Substitutions in a minibinder against a tautomerase family protein

The target is a tautomerase family protein from Chromobacteriaceae.

Target sequence: MPYARISLRKGKPPQYLRALADGIHQAMVECIAVPPKDRFQVIHQHEAEEMIIDPDYGGGPRSDDFVLVTLHLGRPRTKEAKAALYARMAERLSASPGLAPADLMVMLIDGEMDNWSFSHGRQASQLPPEALRP

Starting binder sequence: GKEEVRKAIAYLRKNRREFVKNGKSYEAIDKANKLMAAAMKLKSKELEAMVLQLQQEFYEVIAEQ

This is the structural model for those sequences.
């Protein structure tokens, strides 16, 4: 079960935000086997002074279009699948909505189902298998 | 190479019910994800499509349980 936090500067139209969210989700479906209907995304839009971003570290140049994608996973994925995910996200977001690959930063946090409660105060690792079916 | 990836996809497809029955769904899915990564490195849209179809076939078997 993944959660995606998408952080960027204010000022993009709704269709741009939707394209970001859709491309991220589709890359996760393709590369780390997220069921298409398992989707939890929150978009955080910031004033300019709320994002202080190095323009060059790890491969620039970054612009005001910089997007940070933070992914929380309910179970670990392999190194190979993660590498594929980063590459596919860059490819898809470059195509739509047109985000430069230099402006995409991805942080992936491996987790376990003990660390989740989806609802009702229930620990996700204690749910029956049928409650977690795709 | 492409043939090795194709053979690995075929193996997972053929044995998908056994993986699910034996509680090894995540192991099999992780193998499929590695095959997607390989298909991307090989720049083979055909192999990518085959892995996506394999993923769907695993979801179908899991839902039957």
């Amino acid at each position: 079960m993944p959660y995606a936090r998408i952080s960027l500067r204010k000022g993009k139209p709704p269709q741009y935000l939707r394209a970001l969210a859709d491309g991220i989700h589709q890359a996760m479906v393709e590369c780390i086997a997220v069921p298409p209907k398992d989707r939890f995304q929150v978009i955080h839009q910031h004033e300019a002074e709320e994002m202080i971003i190095d323009p060059d570290y790890g491969g620039g140049p970054r612009s005001d279009d910089f997007v940070l994608v933070t992914l929380h996973l309910g179970r670990p994925r392999t190194k190979e699948a993660k590498a594929a995910l980063y590459a596919r996200m860059a490819e898809r977001l470059s195509a739509s909505p047109g985000l430069a690959p230099a402006d995409l930063m991805v942080m992936l946090i491996d987790g376990e189902m003990d660390n989740w409660s989806f609802s009702h105060g229930r620990q996700a690792s204690q749910l029956p298998p049928e409650a977690l079916r795709p | 190479g492409k043939e090795e990836v194709r053979k690995a996809i075929a193996y997972l497809r053929k044995n998908r019910r056994e993986f699910v029955k034996n509680g090894k769904s995540y192991e099999a899915i992780d193998k499929a994800n590695k095959l997607m990564a390989a298909a991307m490195k090989l720049k083979s849209k055909e192999l990518e499509a085959m892995v996506l179809q394999l993923q769907q076939e695993f979801y179908e078997v899991i839902a039957e349980q």

Every structure and outcome here is a computed prediction, and none has been measured in the laboratory.

1. Problem: What does I29V, in the binder's helix 2, do to the starting design? Solution: The modelled interaction gets weaker, so the start remains the running best. Both I29 and V29 only graze the target's A33 and R75. Valine is a carbon shorter and may fill the space less well, but the contacts show no clear difference.

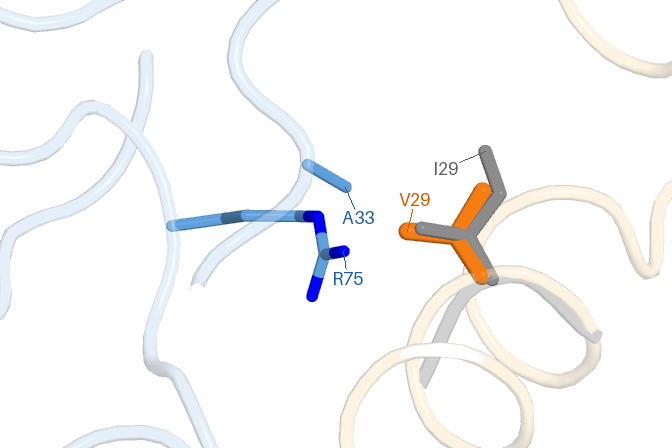
I29V beside target A33 and R75, with the old side chain in gray, the new one in orange and target residues in blue. Only one of the repeated predictions is pictured each time, with dashes for its possible hydrogen bonds; some don't hold up in repeat predictions, and the text doesn't count them.

2. Problem: How does the binder fare with N33S in helix 2 and Q55F in helix 3? Solution: This design ranks higher and becomes the running best. N33 rests against target I32, whereas the smaller S33 just brushes target C31, I32, A33 and A81. Q55 hydrogen bonds to the backbone of target E30, and F55 trades that bond for nonpolar contact with target A33. Either substitution, or both, could supply the gain.

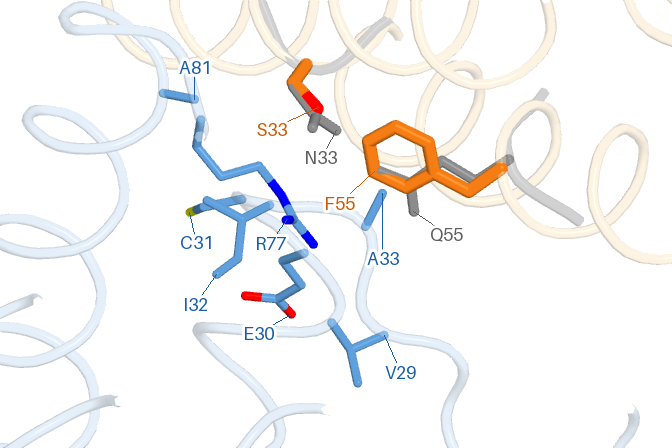
N33S and Q55F, with target V29 through A33, R77 and A81.

3. Problem: Does reversing a charge in helix 2, with K34E, matter? Solution: The ranking hardly moves, and K34 stays. The lysine lies against target T78 and E80. Glutamate keeps the T78 contact and adds a hydrogen bond there, but brings its negative charge close to that of E80. The bond and the repulsion may roughly cancel.

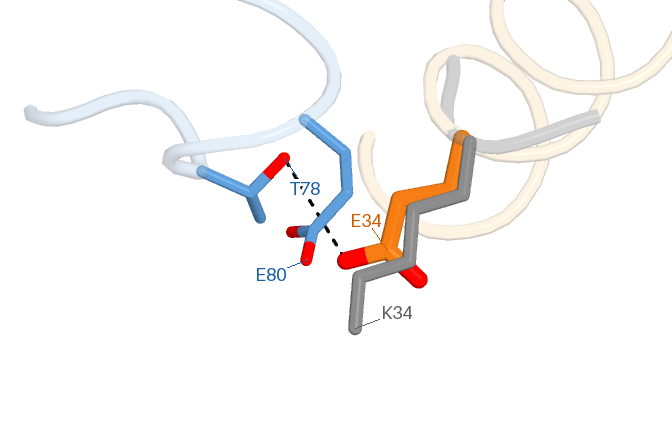
K34E next to target T78 and E80.

4. Problem: What follows from combining K34A with F55M? Solution: The pair is predicted to weaken binding and is not kept. A34 has no stable contact to replace those of K34 with target T78 and E80, while M55 meets target A33 as F55 does. Elsewhere, binder A37 leaves target E80, though binder I29 and I62 gain contact with target A33 and P134, respectively. Lost packing around E80 is a plausible cost, but neither substitution is tested alone.

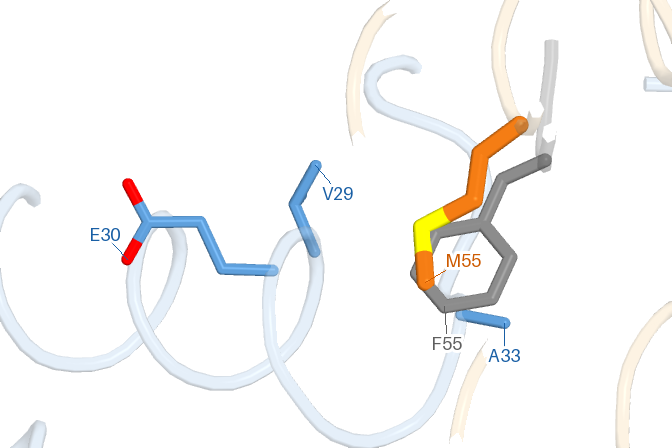
F55M near target V29, E30 and A33.

5. Problem: What happens when L52V shortens a side chain in helix 3? Solution: The modelled interaction is about as strong as before, so the running best keeps L52. Either side chain sits against target E30, and in the variant binder M36 also reaches target C31. The smaller hydrophobic residue seems sufficient here, without offering an advantage.

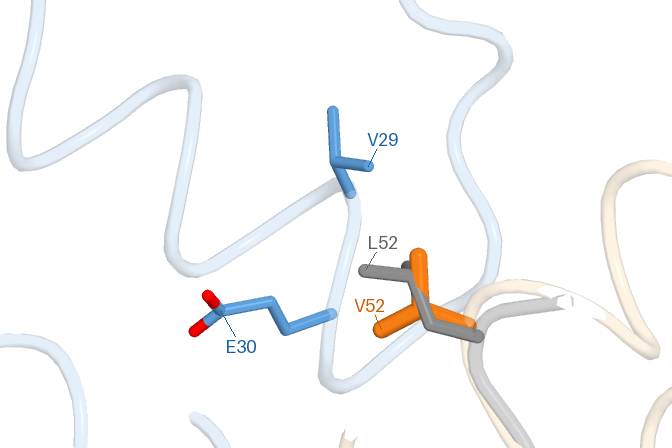
L52V alongside target V29 and E30.

6. Problem: How does a small amide compare with an aromatic ring, in F55N? Solution: The two are about equal by the score, and F55 remains. The ring presses on target A33, whereas N55 only skims target V29, E30 and A33. The contacts do not explain the tie, which cautions against crediting phenylalanine alone for design 2.

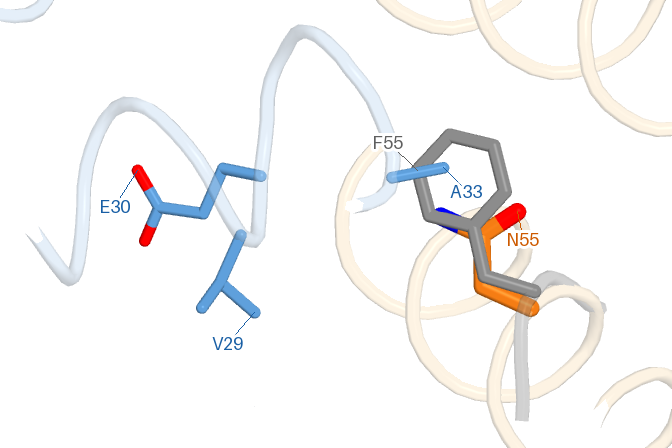
F55N with target V29, E30 and A33.

7. Problem: What do E48K and A63S, both in helix 3, do together? Solution: They are predicted to destabilize the complex severely and are dropped. In the running best, E48 forms a salt bridge with target R88, and the backbone of A63 hydrogen bonds to target R133. The variant cannot be placed reliably on the target, so its contacts are unknown. Lysine would face a like charge in R88, with binder K45 already nearby. That repulsion is a likely cause, although A63S may contribute.

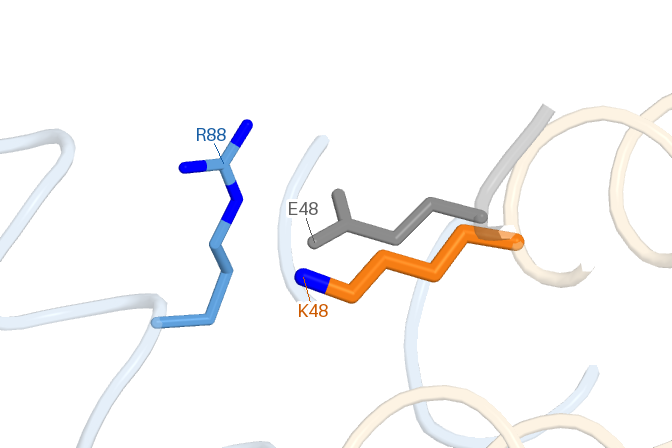
E48K and target R88.

8. Problem: Where does a design with I29L in helix 2 and Y59N in helix 3 rank? Solution: It lands about level with the running best, which stays unchanged. L29 settles against target A33, which I29 only grazes. Y59 hydrogen bonds to the backbone of target A33 and lies against target A33 and P35. N59 gives up A33 and contacts target P35 and P134. A gain may be offsetting a loss, or both substitutions may be neutral.

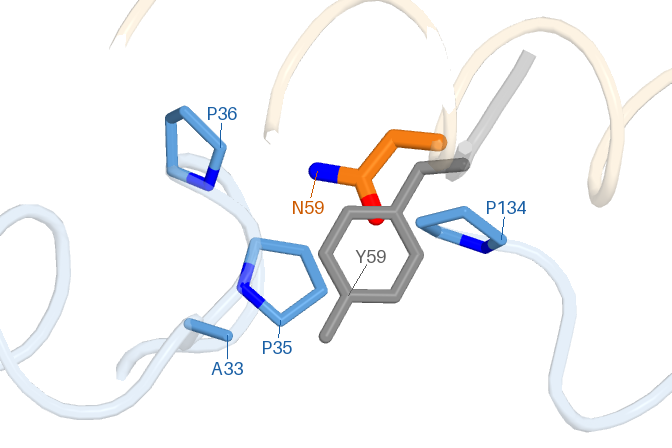
Y59N among target A33, P35, P36 and P134.

9. Problem: What is the effect of D30T in helix 2 together with E48R? Solution: The design is far inferior by the score, and neither substitution is retained. D30 normally forms a salt bridge with target R75 and touches target T78, while E48 pairs with target R88. No trustworthy arrangement emerges for the variant. Threonine removes one negative charge and arginine reverses the other, so both target arginines presumably lose their partners. The blame cannot be divided between the substitutions.

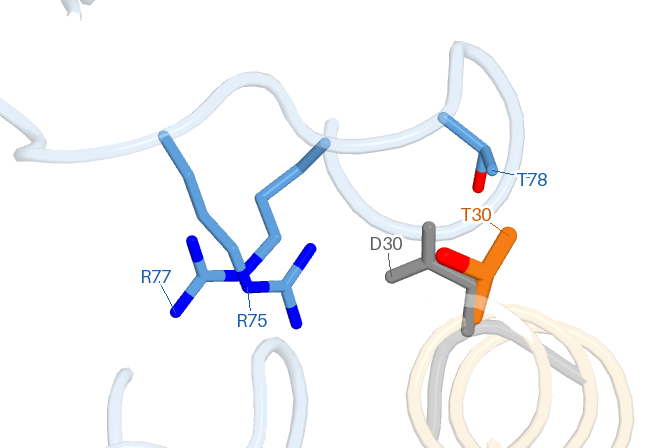
D30T, laid onto the earlier design's pose, with target R75, R77 and T78.

10. Problem: How does the complex respond to M40F in helix 2? Solution: The modelled interaction gets much weaker, and M40 stays. Methionine fits against A84 and R88 on a target helix, but with phenylalanine the binder's position becomes uncertain. Both residues are hydrophobic, which points to shape as the reason: a slender, flexible chain can probably bend into a space that a rigid ring cannot enter.

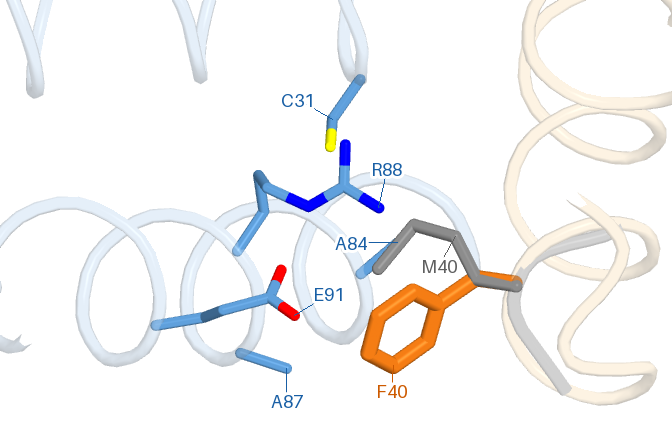
M40F, overlaid on the earlier design's pose, with target C31, A84, A87, R88 and E91.

11. Problem: What does adding a hydroxyl group, through F55Y, change? Solution: It is predicted to strengthen binding, and Y55 joins the running best. Tyrosine preserves the ring's contact with target A33, adds packing against target E30 and hydrogen bonds to the E30 backbone. The benefit probably comes from uniting what glutamine and phenylalanine offer separately, a backbone hydrogen bond and a broad nonpolar face.

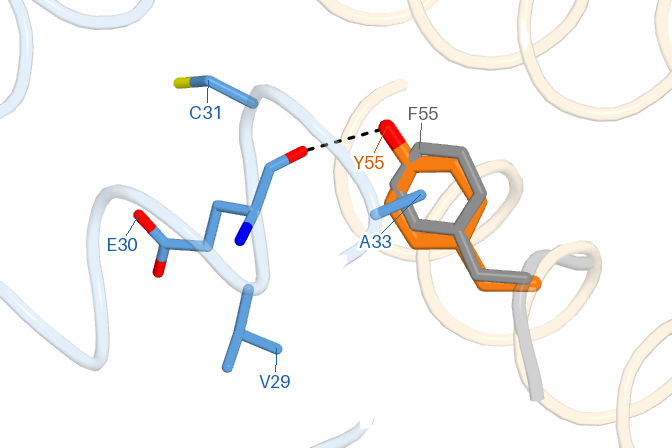
F55Y beside target V29, E30, C31 and A33.

12. Problem: What comes of S33L in helix 2 with I62M in helix 3? Solution: The design ranks far lower, so S33 and I62 remain. Serine lightly touches target C31 and A81, whereas leucine presses against target I32, A33 and A81. I62 brushes target R133 and P134, and M62 brushes only R133. Binder L52 also gains contact with target V29. These added contacts do not explain the fall. Leucine may crowd a tight spot, but its effect is not separated from that of I62M.

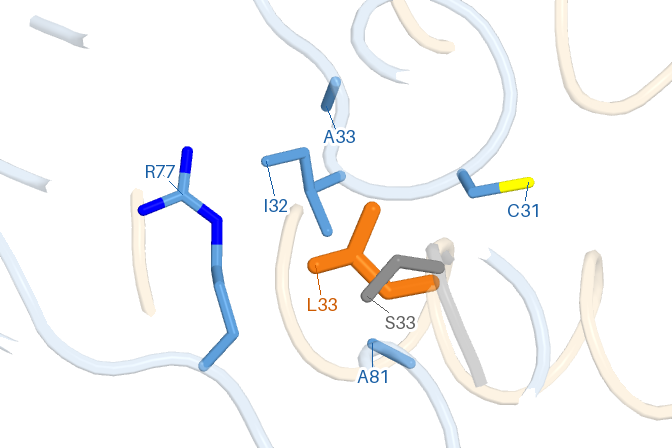
S33L amid target C31, I32, A33, R77 and A81.

13. Problem: Does a ring near the end of helix 3, from I62Y, make a difference? Solution: Predicted binding is essentially unchanged, and the running best retains I62. Tyrosine lies against target R133 and P134, which isoleucine scarcely reaches. These residues end the target chain in a loop, where mobility might limit the value of extra packing.

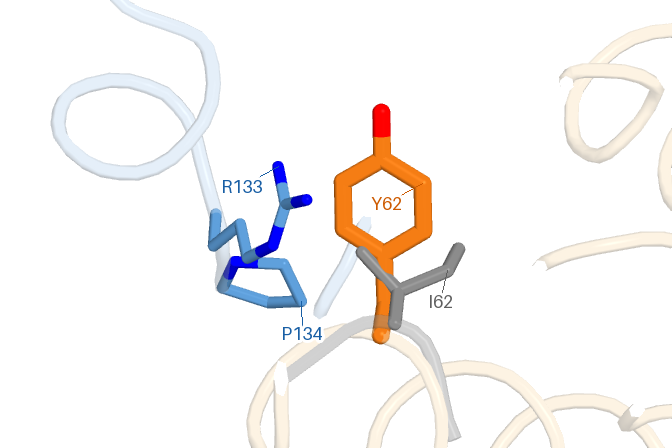
I62Y next to target R133 and P134.

14. Problem: How does a binder carrying D30R and E48P compare? Solution: The pair is predicted to weaken binding greatly and is set aside. Both substitutions remove acids that form salt bridges, D30 with target R75 and E48 with target R88, and the resulting complex is too uncertain for contacts to be read. R30 could repel R75, while proline, lacking a backbone NH, could distort helix 3. As in designs 7 and 9, E48 is not changed alone, so its own share is unknown.

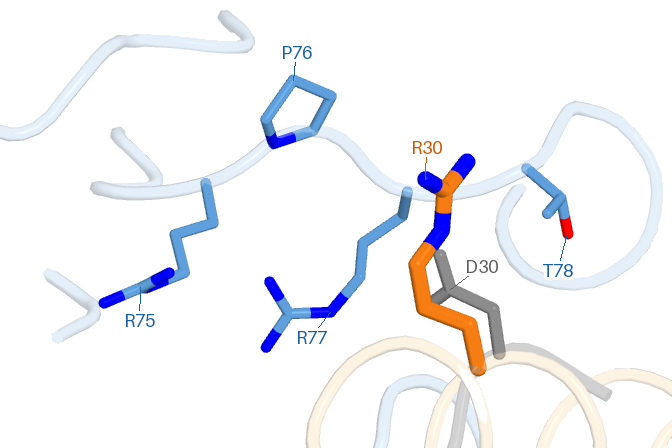
D30R, superimposed on the earlier design's pose, with target R75 through T78.

15. Problem: What does I29L do on its own? Solution: It is predicted to stabilize the complex and is carried into the running best. Where I29 only skims target A33 and R75, L29 sits against A33, and binder I62 now rests on target P134. Leucine branches farther from the backbone than isoleucine or valine, which may improve its reach, and it generally suits helices better. This suggests that Y59N masks a gain in design 8, although that design has F55 rather than Y55.

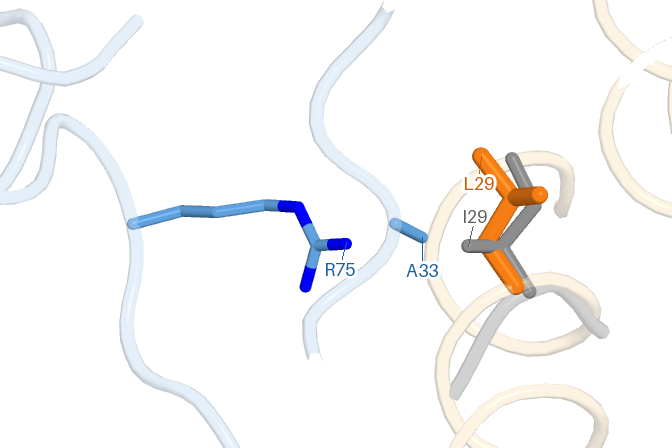
I29L near target A33 and R75.

16. Problem: What results from K34D together with Y55Q? Solution: The modelled interaction becomes far weaker, and the running best stands. D34 hydrogen bonds to target T78 but lacks lysine's packing against target T78 and E80. Q55 keeps the packing and backbone hydrogen bond at target E30 but loses target A33. Binder L29, D30 and M36 also lose their packing against target A33, T78 and E30, respectively. Meanwhile, binder S25 meets target P134, and binder Y26 meets target P35 and hydrogen bonds to the backbone of target L132. The binder seems to shift, and either substitution could be responsible.

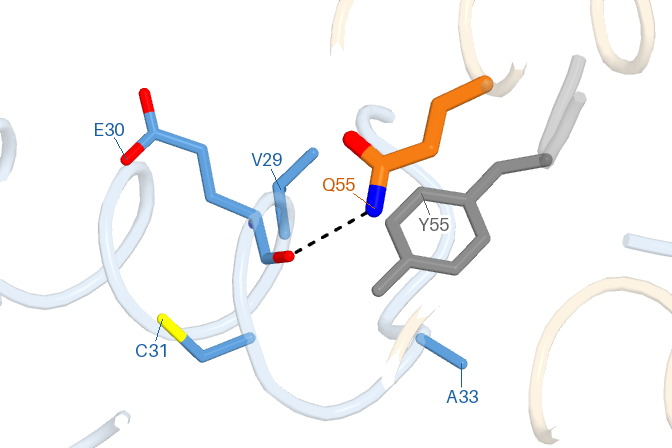
Y55Q with target V29, E30, C31 and A33.

The best of the series is design 15, which carries I29L, N33S and Q55Y relative to the start. It ranks far higher than the starting design, and its interface is predicted with confidence.

Final binder sequence: GKEEVRKAIAYLRKNRREFVKNGKSYEALDKASKLMAAAMKLKSKELEAMVLQLYQEFYEVIAEQ

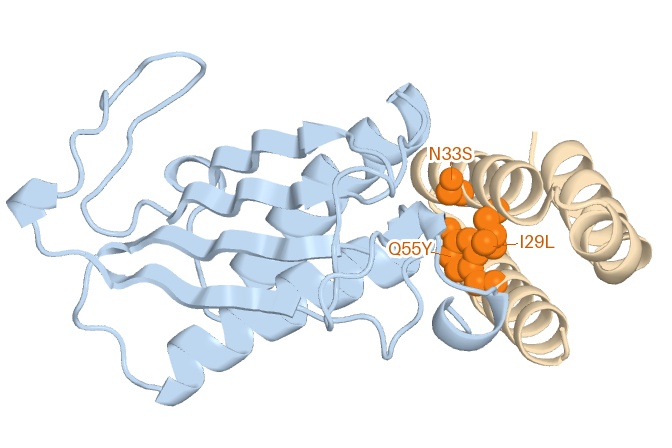
The whole final complex, with the target in pale blue, the binder in pale orange and side chains that differ from the start as orange spheres.

What, then, does this target want from a binder? The predictions favor acidic side chains facing its arginines, with binder D30 opposite target R75 and binder E48 opposite target R88. Every design that replaces one or both ranks far lower, though each involves a pair of substitutions. Against target C31, A84 and R88, they favor flexible methionine at binder position 40.

Around target A33, the predictions favor leucine at binder position 29 and tyrosine at 55, each supported by a single substitution. Binder Y55 and Y59 both combine ring packing with a hydrogen bond to the target backbone, although the case for Y59 is indirect. So is the case for a small residue at binder position 33 and a long one at 34, where lysine and glutamate rank alike. Binder positions 52 and 62 tolerate valine and tyrosine, respectively, without gain.

The predictions argue against phenylalanine at binder position 40 and valine at 29. Less directly, they discourage a positive charge or proline at 48, loss of the acid at 30, bulk at 33 and a short side chain at 34.